Engineer: The target is the All1943 protein from Nostocaceae: MSSKNTTMLSCDWPIEQLPGLSQEEQSRLQNCGIQTTAGLVKQGKTLESRLALASRLQVHPQYVNKWIALADLARIPGVGTQYCGLLLHAGVASVAQLAQIPTHRLHKQILRLQVATLQRRDLCPAIELVQQWSQQANMVNGQQSTVNS

The starting design is an 85-residue minibinder: SKRALKELKKMIDFVEEQYREFKKLEKRVANKDPDAKDLFEDFDERYKKFYEAQKNGDEIKIMEYMLYLENLSELLYELVRKLEQ

The predicted pose of the binder on its target:
């Protein structure tokens, strides 16, 4: 079987740049040896590892699930640490989900979030940027995508 | 492991309770705000996938859709708060 180049275009960030964690939470992750978003995503590969991490950190497992989702989304170059929180609050919990959601629907969900919380429709990312996120998510998702790799 | 599955069951039960609450909310507000209709449809679609992941035993997908449903509920609560001001 010929080896397909499955190199995914993805980003890795220091854990302290990930939104949605307090300084204490960041320190606890770092003390567990989790220094980067890639390290955090690695912990998310099984239910057991997620629960073990939550226990070690003395937090509810849903906090760990949230942090892993943010770290996973931040791998997408166009999303990064800038937009991973927005996507999570718009109802996207993974690169796999981002790859599957129609761009128009996701853009509409983001618009609703901006109107409901900020009353600033002009702060919503352009639909073209959201479309780029979906395309990049398909490349990162590891479905053996060869498009634009 | 049996302990991990027990903890997952607790988290699933919480999401199932949240879903029932949101179906009640849908009845109350869907006719008042057309934007809410689309959001409830998105919620229902993702709940179906959450249920299918449970049937398939796909633990990671269960946790992903569970978090998705929780985040959508935040959007719905904000919409309802606006409608009831």
């Amino acid at each position: 079987m010929s080896s397909k180049n499955t190199t995914m275009l993805s980003c890795d960030w220091p854990i302290e740049q990930l939104p949605g964690l307090s300084q204490e939470e960041q320190s606890r992750l770092q003390n567990c040896g989790i220094q980067t978003t890639a390290g955090l995503v690695k912990q998310g590969k099984t239910l057991e590892s997620r629960l073990a991490l939550a226990s070690r950190l003395q937090v509810h497992p849903q906090y760990v699930n949230k942090w892993i989702a943010l770290a996973d989304l931040a791998r997408i170059p166009g999303v990064g640490t800038q937009y991973c929180g927005l996507l999570l609050h718009a109802g996207v919990a993974s690169v796999a989900q981002l790859a599957q959601i129609p761009t128009h629907r996701l853009h509409k969900q983001i618009l609703r979030l901006q109107v409901a919380t900020l009353q600033r429709r002009d702060l919503c990312p352009a639909i073209e940027l959201v479309q780029q996120w979906s395309q990049q998510a398909n490349m990162v998702n590891g479905q053996q995508s060869t498009v634009n790799s | 492991s049996k302990r991990a599955l027990k903890e997952l069951k607790k988290m699933i039960d919480f999401v199932e309770e949240q879903y029932r609450e949101f179906k009640k909310l849908e009845k109350r507000v869907a006719n008042k705000d057309p934007d809410a209709k689309d959001l409830f449809e998105d919620f229902d679609e993702r709940y179906k996938k959450f249920y299918e992941a449970q049937k398939n035993g796909d633990e990671i997908k269960i946790m992903e859709y569970m978090l998705y449903l929780e985040n959508l509920s935040e959007l719905l609560y904000e919409l309802v708060r606006k409608l009831e001001q």

Where do they meet?

Analyst: On a mostly helical site. Binder helix 1 lies against target L47, E48 and L51, helix 2 faces the target's basic R105, K108 and R112, and helix 3 runs from target K45 past N65 and G91 to L113. All structures and binding changes here are a model's predictions, not measurements.

Engineer: Take L8N, L39A and E45R. Binder L8 touches target L47, L39 touches target R112, and E45 forms a salt bridge with target R105. Is this design predicted to bind less well than the starting baseline?

Analyst: Yes, it is predicted to bind less well. A39 still reaches target R112, but N8 only grazes L47, and R45 puts a positive charge beside R105. Repulsion and lost packing may both contribute.

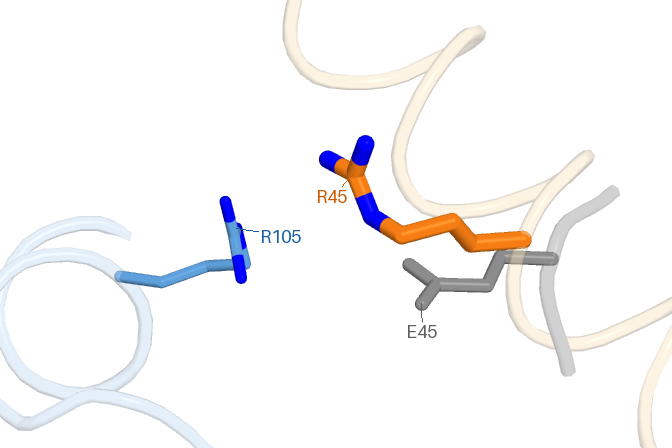
E45R beside target R105, with the old side chain gray, the new one orange and target residues blue. These views use one predicted model apiece and draw its polar contacts as dashes; the description keeps to bonds found in a majority of the models.

Engineer: Characterise R46A, L75H and R81H. Binder R46 grazes target I101, L75 touches target L113, and R81 has no lasting contact.

Analyst: Neutral: predicted binding is about the same, so the baseline stays. H75 keeps target L113 and hydrogen-bonds to the backbone of H89, apparently without net benefit. Neither A46 nor H81 engages the target.

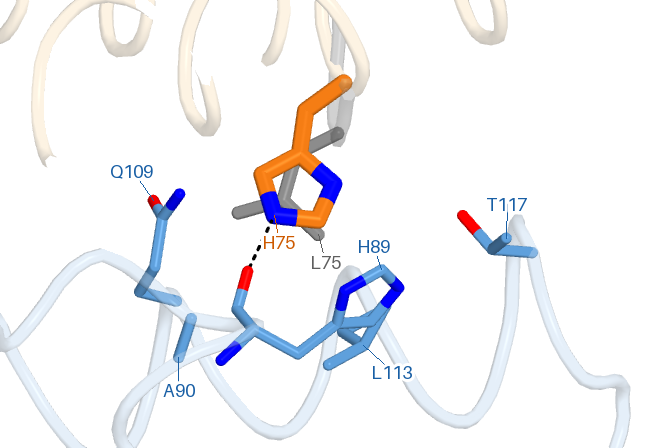
L75H among target H89, L113 and T117.

Engineer: Classify predicted binding with R46W and M63L as increased, decreased or unchanged. Binder R46 skims target I101, and M63 rests against target L47, R50 and N65.

Analyst: Increased, in the prediction, making this the baseline. L63 keeps the same partners, W46 brushes target G91, and binder E64 gains target A93. The less flexible leucine may fit more neatly, but either edit could be responsible.

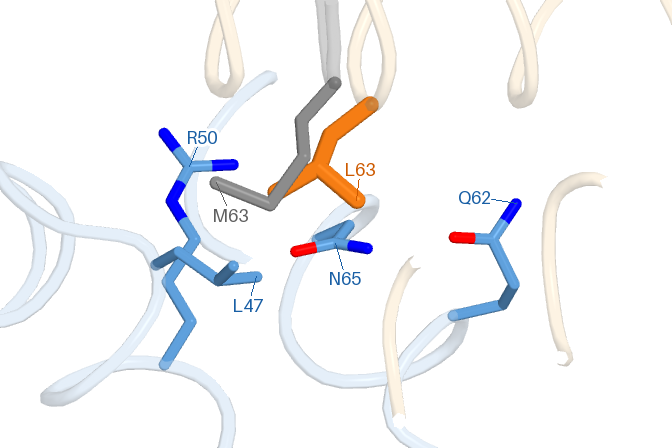
M63L against target L47, R50 and N65.

Engineer: Binder I60 now touches target T46 and R50, and E70 hydrogen-bonds to target Q62. Is I60N with E70Y expected to bind less well?

Analyst: Yes, it is expected to bind much less well. N60 trades its packing for a hydrogen bond to the target K45 backbone, while Y70 touches Q62 without bonding. Losing a hydrophobic side chain at 60 is a plausible cause.

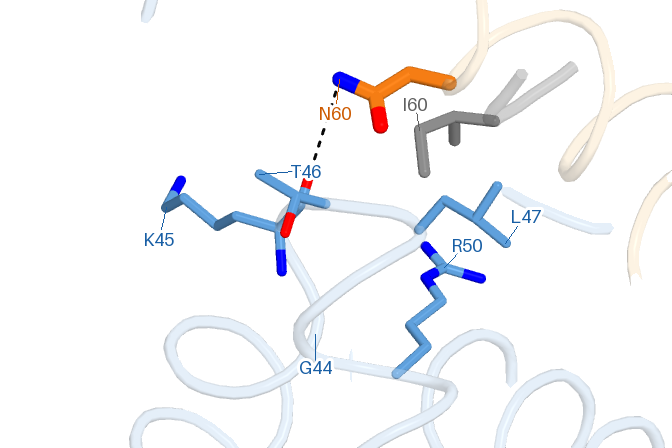
I60N near target K45, T46 and R50.

Engineer: Characterise E64Y with L67E. Binder E64 touches target A93 and hydrogen-bonds to Q97, while L67 lies against target N65 and K66.

Analyst: Strongly unfavourable: predicted binding suffers greatly. The binder cannot be placed reliably, so its new contacts are unknown. Burying a charge at 67 or crowding a ring into 64 could be costly.

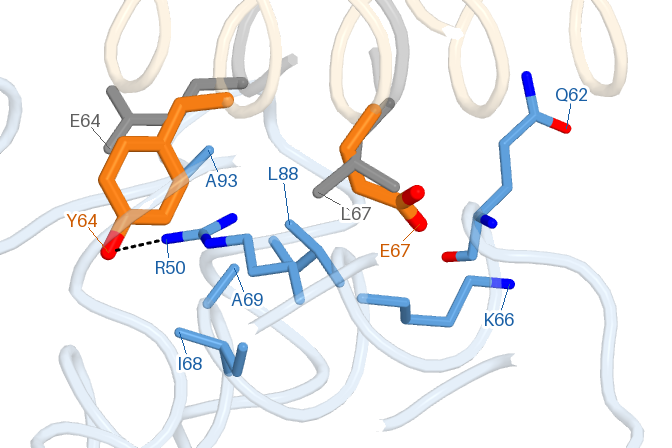
L67E and E64Y with target K66, L88 and A93.

Engineer: How would you classify E7K, E64H and L67V? Binder E7 touches target L51, and the other two have the contacts just described.

Analyst: Modelled binding is sharply decreased. K7 keeps target L51, H64 bonds to target R50 instead of Q97, and V67 adds target L88 and A93 to its partners. Extra contacts need not mean a better fit, and these don't single out a cause.

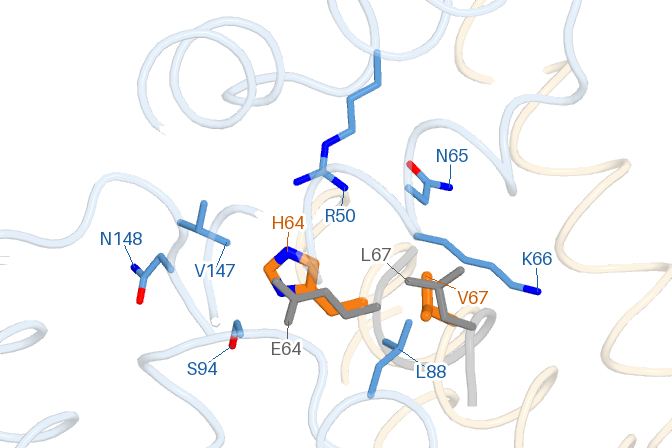
L67V and E64H amid target R50, N65, K66 and L88.

Engineer: Binder S1 makes a backbone hydrogen bond with target E48, I60 meets target T46 and R50, and L63 meets target L47, R50 and N65. Are S1N, I60D and L63Y predicted to weaken binding?

Analyst: Yes, a large loss is predicted. N1 hydrogen-bonds to target E48 and Y63 to target N65, but D60 hardly reaches the surface and the binder shifts. Charge at 60 and bulk at 63 may unseat helix 3.

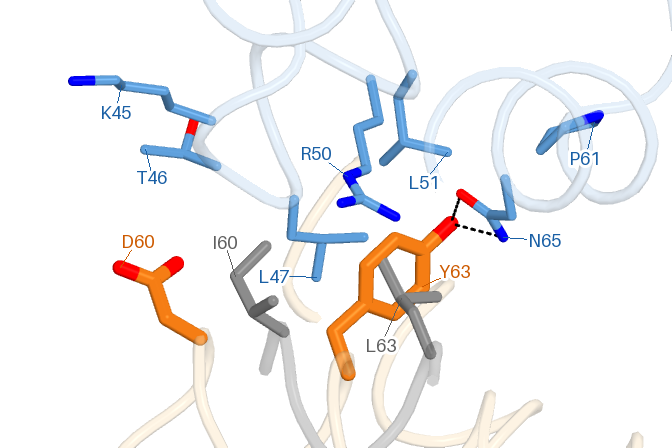
L63Y and I60D beside target T46, L47, R50 and N65.

Engineer: Characterise E59M, I60Y and Y68L. Binder E59 touches target L47 near the like-charged E48, and I60 meets target T46 and R50. Binder Y68 covers target A90 and G91 and hydrogen-bonds to Q109.

Analyst: Unfavourable: computed binding suffers. M59 keeps target L47, Y60 moves to target K45, and L68 lies along target G91, V92 and A93. Losing the isoleucine's fit may outweigh any relief of repulsion at 59.

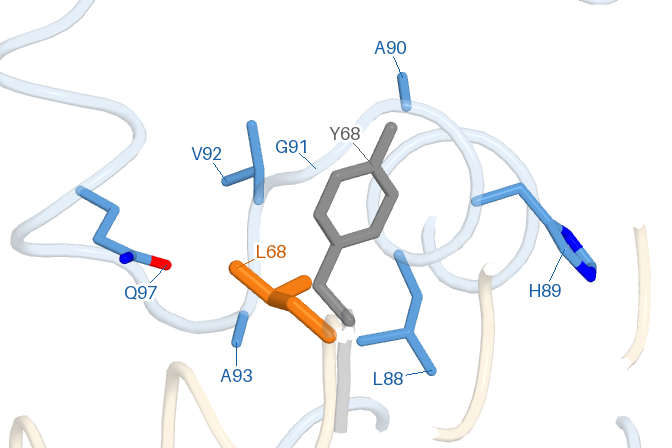
Y68L along target G91, V92 and A93.

Engineer: Classify E7L, L8F and E64M. The old residues touch target L51, L47, and A93 plus Q97, respectively.

Analyst: Predicted binding is greatly decreased. L7 moves to target P61, F8 keeps L47, and M64 meets target S94 without the Q97 bond. Binder A4 also loses target L47 and E48, so displacement of helix 1 may contribute.

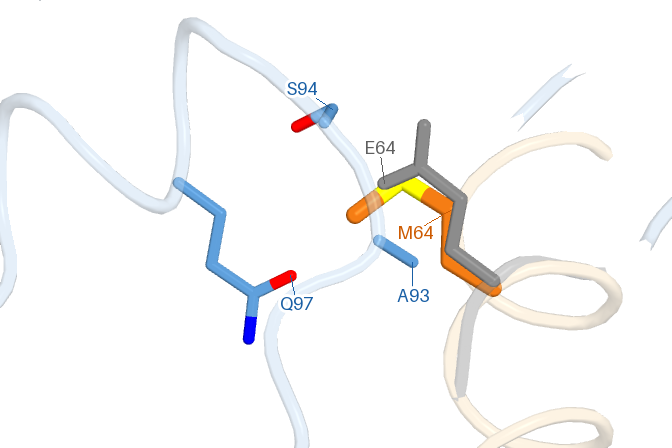
E64M near target A93, S94 and Q97.

Engineer: Is the design with A4M, E7R and L67I expected to bind less well? Binder A4 touches target L47 and E48, E7 touches target L51, and L67 touches target N65 and K66.

Analyst: Yes, it is expected to bind less well. The binder shifts, with M4 on target L47 and L51, R7 grazing target H60, and I67 over target G91. A longer side chain at 4 or branching near the backbone at 67 may disturb the seating.

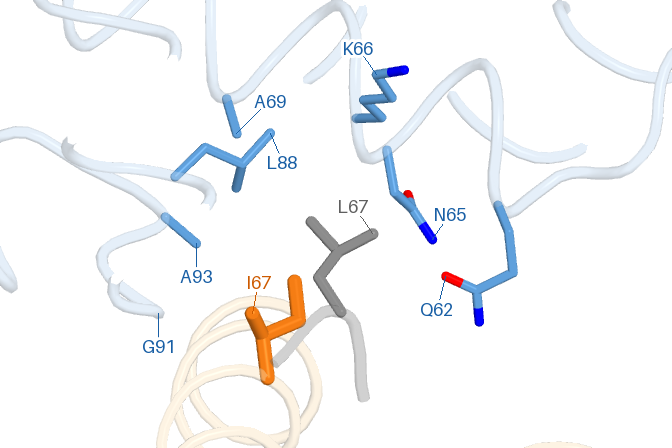
L67I with target N65, K66 and G91.

Engineer: Characterise D35H, D42I and Y68F. Binder D35 grazes target A116, D42 pairs with target R112, and Y68 covers target A90 and G91. Both D42 and Y68 hydrogen-bond to target Q109.

Analyst: Favourable: predicted binding improves, and this becomes the baseline. H35 settles on target V115 and A116, I42 lies against R112, and F68 contacts target H89, A90, G91 and L113. Both Q109 bonds go, suggesting that this largely nonpolar patch rewards packing more, though no edit is isolated.

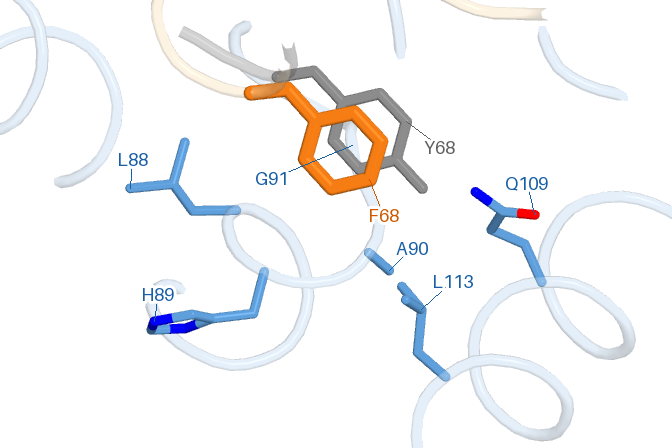
Y68F among target H89, A90, G91, Q109 and L113.

Engineer: Classify E70S with E74N. Binder E70 touches and hydrogen-bonds to target Q62, while E74 has no regular partner.

Analyst: Essentially unchanged in the prediction, so the baseline stands. S70 keeps the bond and N74 stays free. A small polar residue seems sufficient at 70.

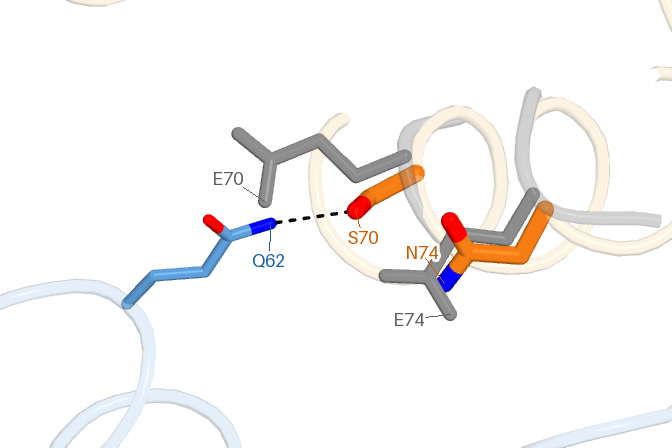
E70S and E74N with target Q62.

Engineer: Is E7D with E64L predicted to bind less well? Binder E7 still touches target L51, and E64 target A93 and Q97.

Analyst: Yes, it is predicted to bind far less well. The shorter D7 loses contact, and L64 keeps A93 but cannot hydrogen-bond to Q97. Binder A4 again leaves the target. A loosened helix 1, a nonpolar residue at 64, or both could explain it.

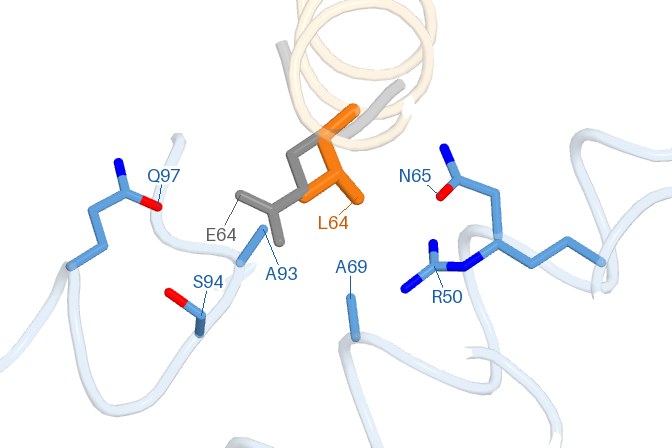
E64L beside target A93, S94 and Q97.

Engineer: Characterise A4V, E41V and L63Y. Binder A4 meets target L47 and E48, E41 forms a salt bridge with target R112, and L63 meets target L47 and N65.

Analyst: Very unfavourable: modelled binding drops steeply. V4 adds target L51, V41 loses the bridge, and Y63 hydrogen-bonds to N65. Binder I60 comes off target T46 and R50, so the bulky tyrosine may be prying its neighbour away.

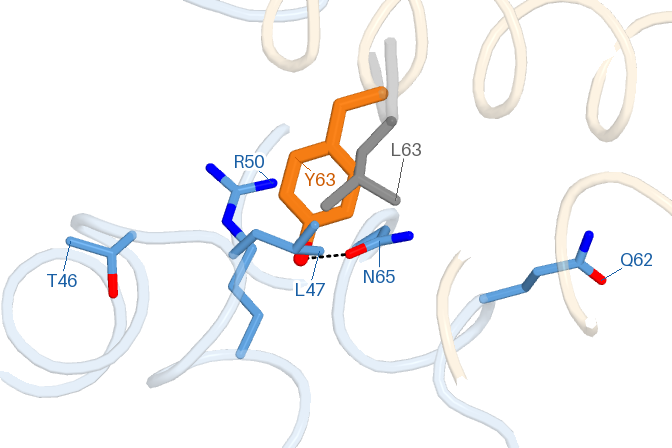
L63Y against target L47, R50 and N65.

Engineer: Classify E64N, F68L and E70S. Binder E64 and E70 bond to target Q97 and Q62 respectively, and F68 covers target H89 to G91 and L113.

Analyst: Computed binding is about unchanged, and the baseline is kept. N64 touches target A93, L68 touches target G91 and A93, and S70 only skims Q62. Neither those hydrogen bonds nor the ring appears essential.

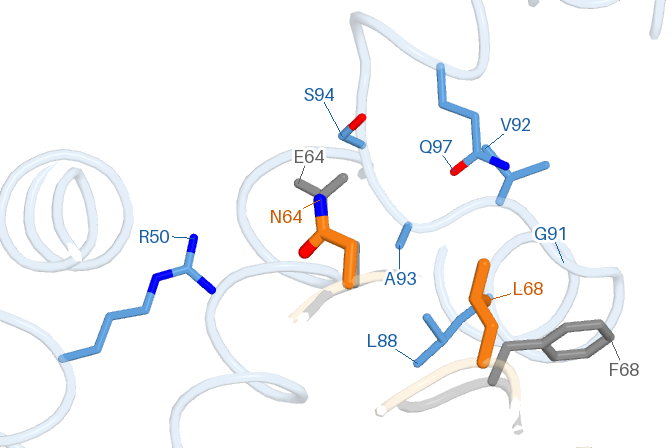
F68L and E64N near target G91, A93 and Q97.

Engineer: Is I60E with E70N expected to weaken binding? Binder I60 rests on target T46 and R50, and E70 bonds to target Q62.

Analyst: Yes, a steep decline is expected. N70 keeps the bond, but E60 loses steady contact, and binder L63 and E64 release target N65 and Q97. Since 70 tolerates serine, the lost isoleucine is the likelier cause.

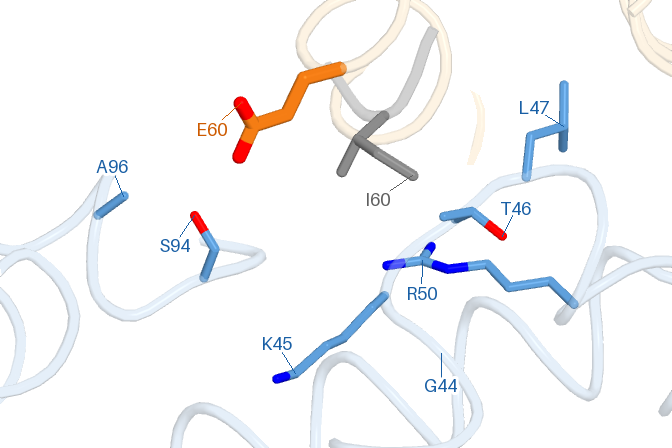
I60E with target T46, L47 and R50.

Engineer: Characterise S1E, E41D and E64R. The old residues bond to target E48, R112 and Q97, respectively.

Analyst: Unfavourable: predicted binding weakens. E1 keeps its backbone bond but brings like charge to E48, the shorter D41 scarcely reaches R112, and R64 touches target A93 and Q97 without bonding. Any of these could contribute.

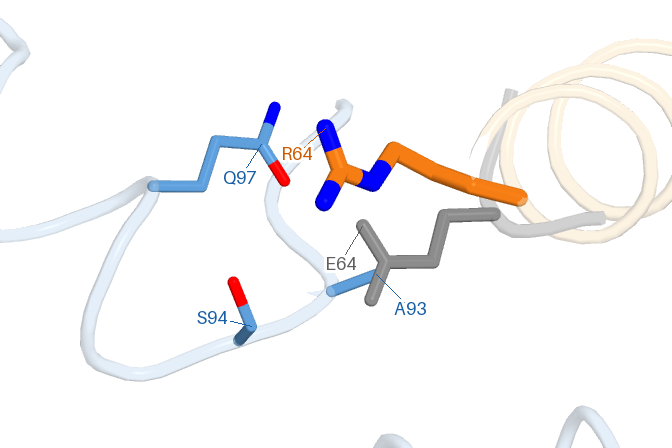
E64R beside target A93, S94 and Q97.

Engineer: Classify L5Q with K82R. Binder L5 brushes target L47, and K82 has no stable contact.

Analyst: Modelled binding is effectively unchanged, so neither is kept. Q5 still brushes L47 and R82 just reaches target L118, probably too peripherally to matter.

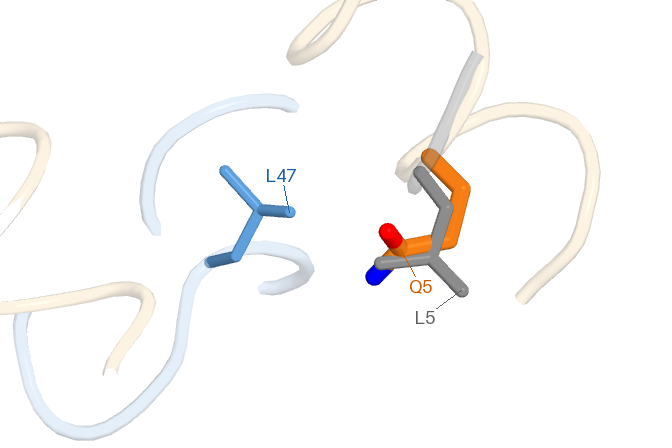
L5Q near target L47.

Engineer: Is E64N with L75D expected to bind less well than the baseline? Binder E64 meets target A93 and Q97, and L75 touches target T117.

Analyst: No, comparable binding is expected, and the baseline holds. N64 keeps A93 and D75 keeps T117. The Q97 bond again seems dispensable, so losses with other residues at 64 may reflect their shape, their chemistry or the accompanying edits.

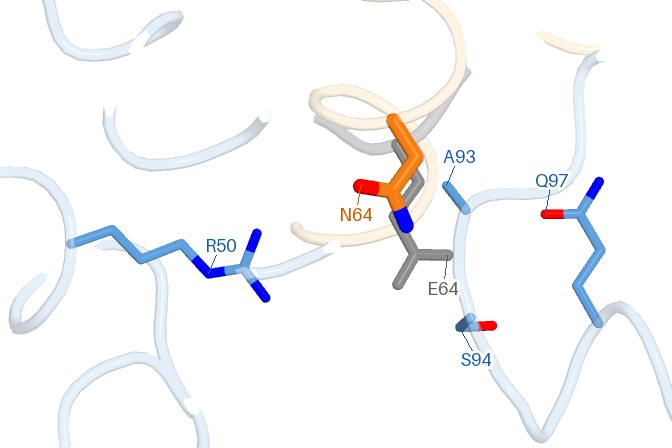
E64N with target R50, A93 and Q97.

Engineer: Which design is best overall?

Analyst: The one carrying R46W, M63L, D35H, D42I and Y68F. It is predicted to bind far better than the start, with a confidently modelled interface: SKRALKELKKMIDFVEEQYREFKKLEKRVANKDPHAKDLFEIFDEWYKKFYEAQKNGDEIKILEYMLFLENLSELLYELVRKLEQ

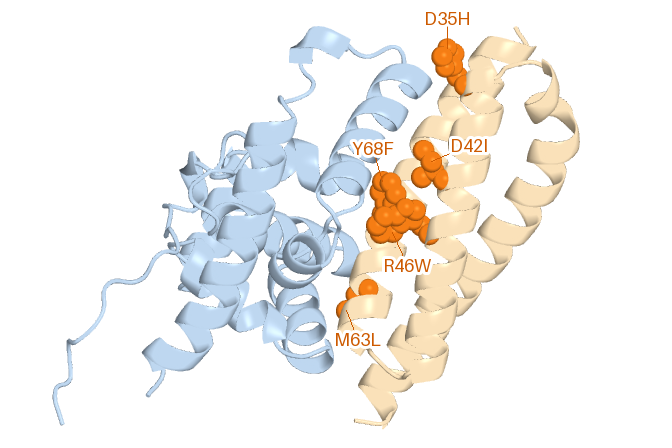
The final complex, with the target pale blue, the binder pale orange and side chains that differ from the start as orange spheres.

Engineer: What does this target want from a binder?

Analyst: The predictions favour a hydrophobic face on helix 3: I60 against target T46 and R50, L63 against target L47 and N65, L67 against target K66, and F68 over target H89 to G91 and L113, where leucine is also tolerated. Glutamate or asparagine suits binder position 64, while 70 and 75 are more permissive.

On helix 2, they favour H35 on target V115 and A116, W46 by target G91, and I42 with the acidic D38, E41 and E45 around target R112. Helix 1 does best keeping A4, E7 and L8 against target L47 and L51.

Because the edits come in groups, the cautions are inferences. The predictions argue against polar, charged or aromatic residues at binder position 60, tyrosine at 63, bulky or nonpolar replacements at 64, replacing E7 or L67, and adding like charges beside target R105 or E48.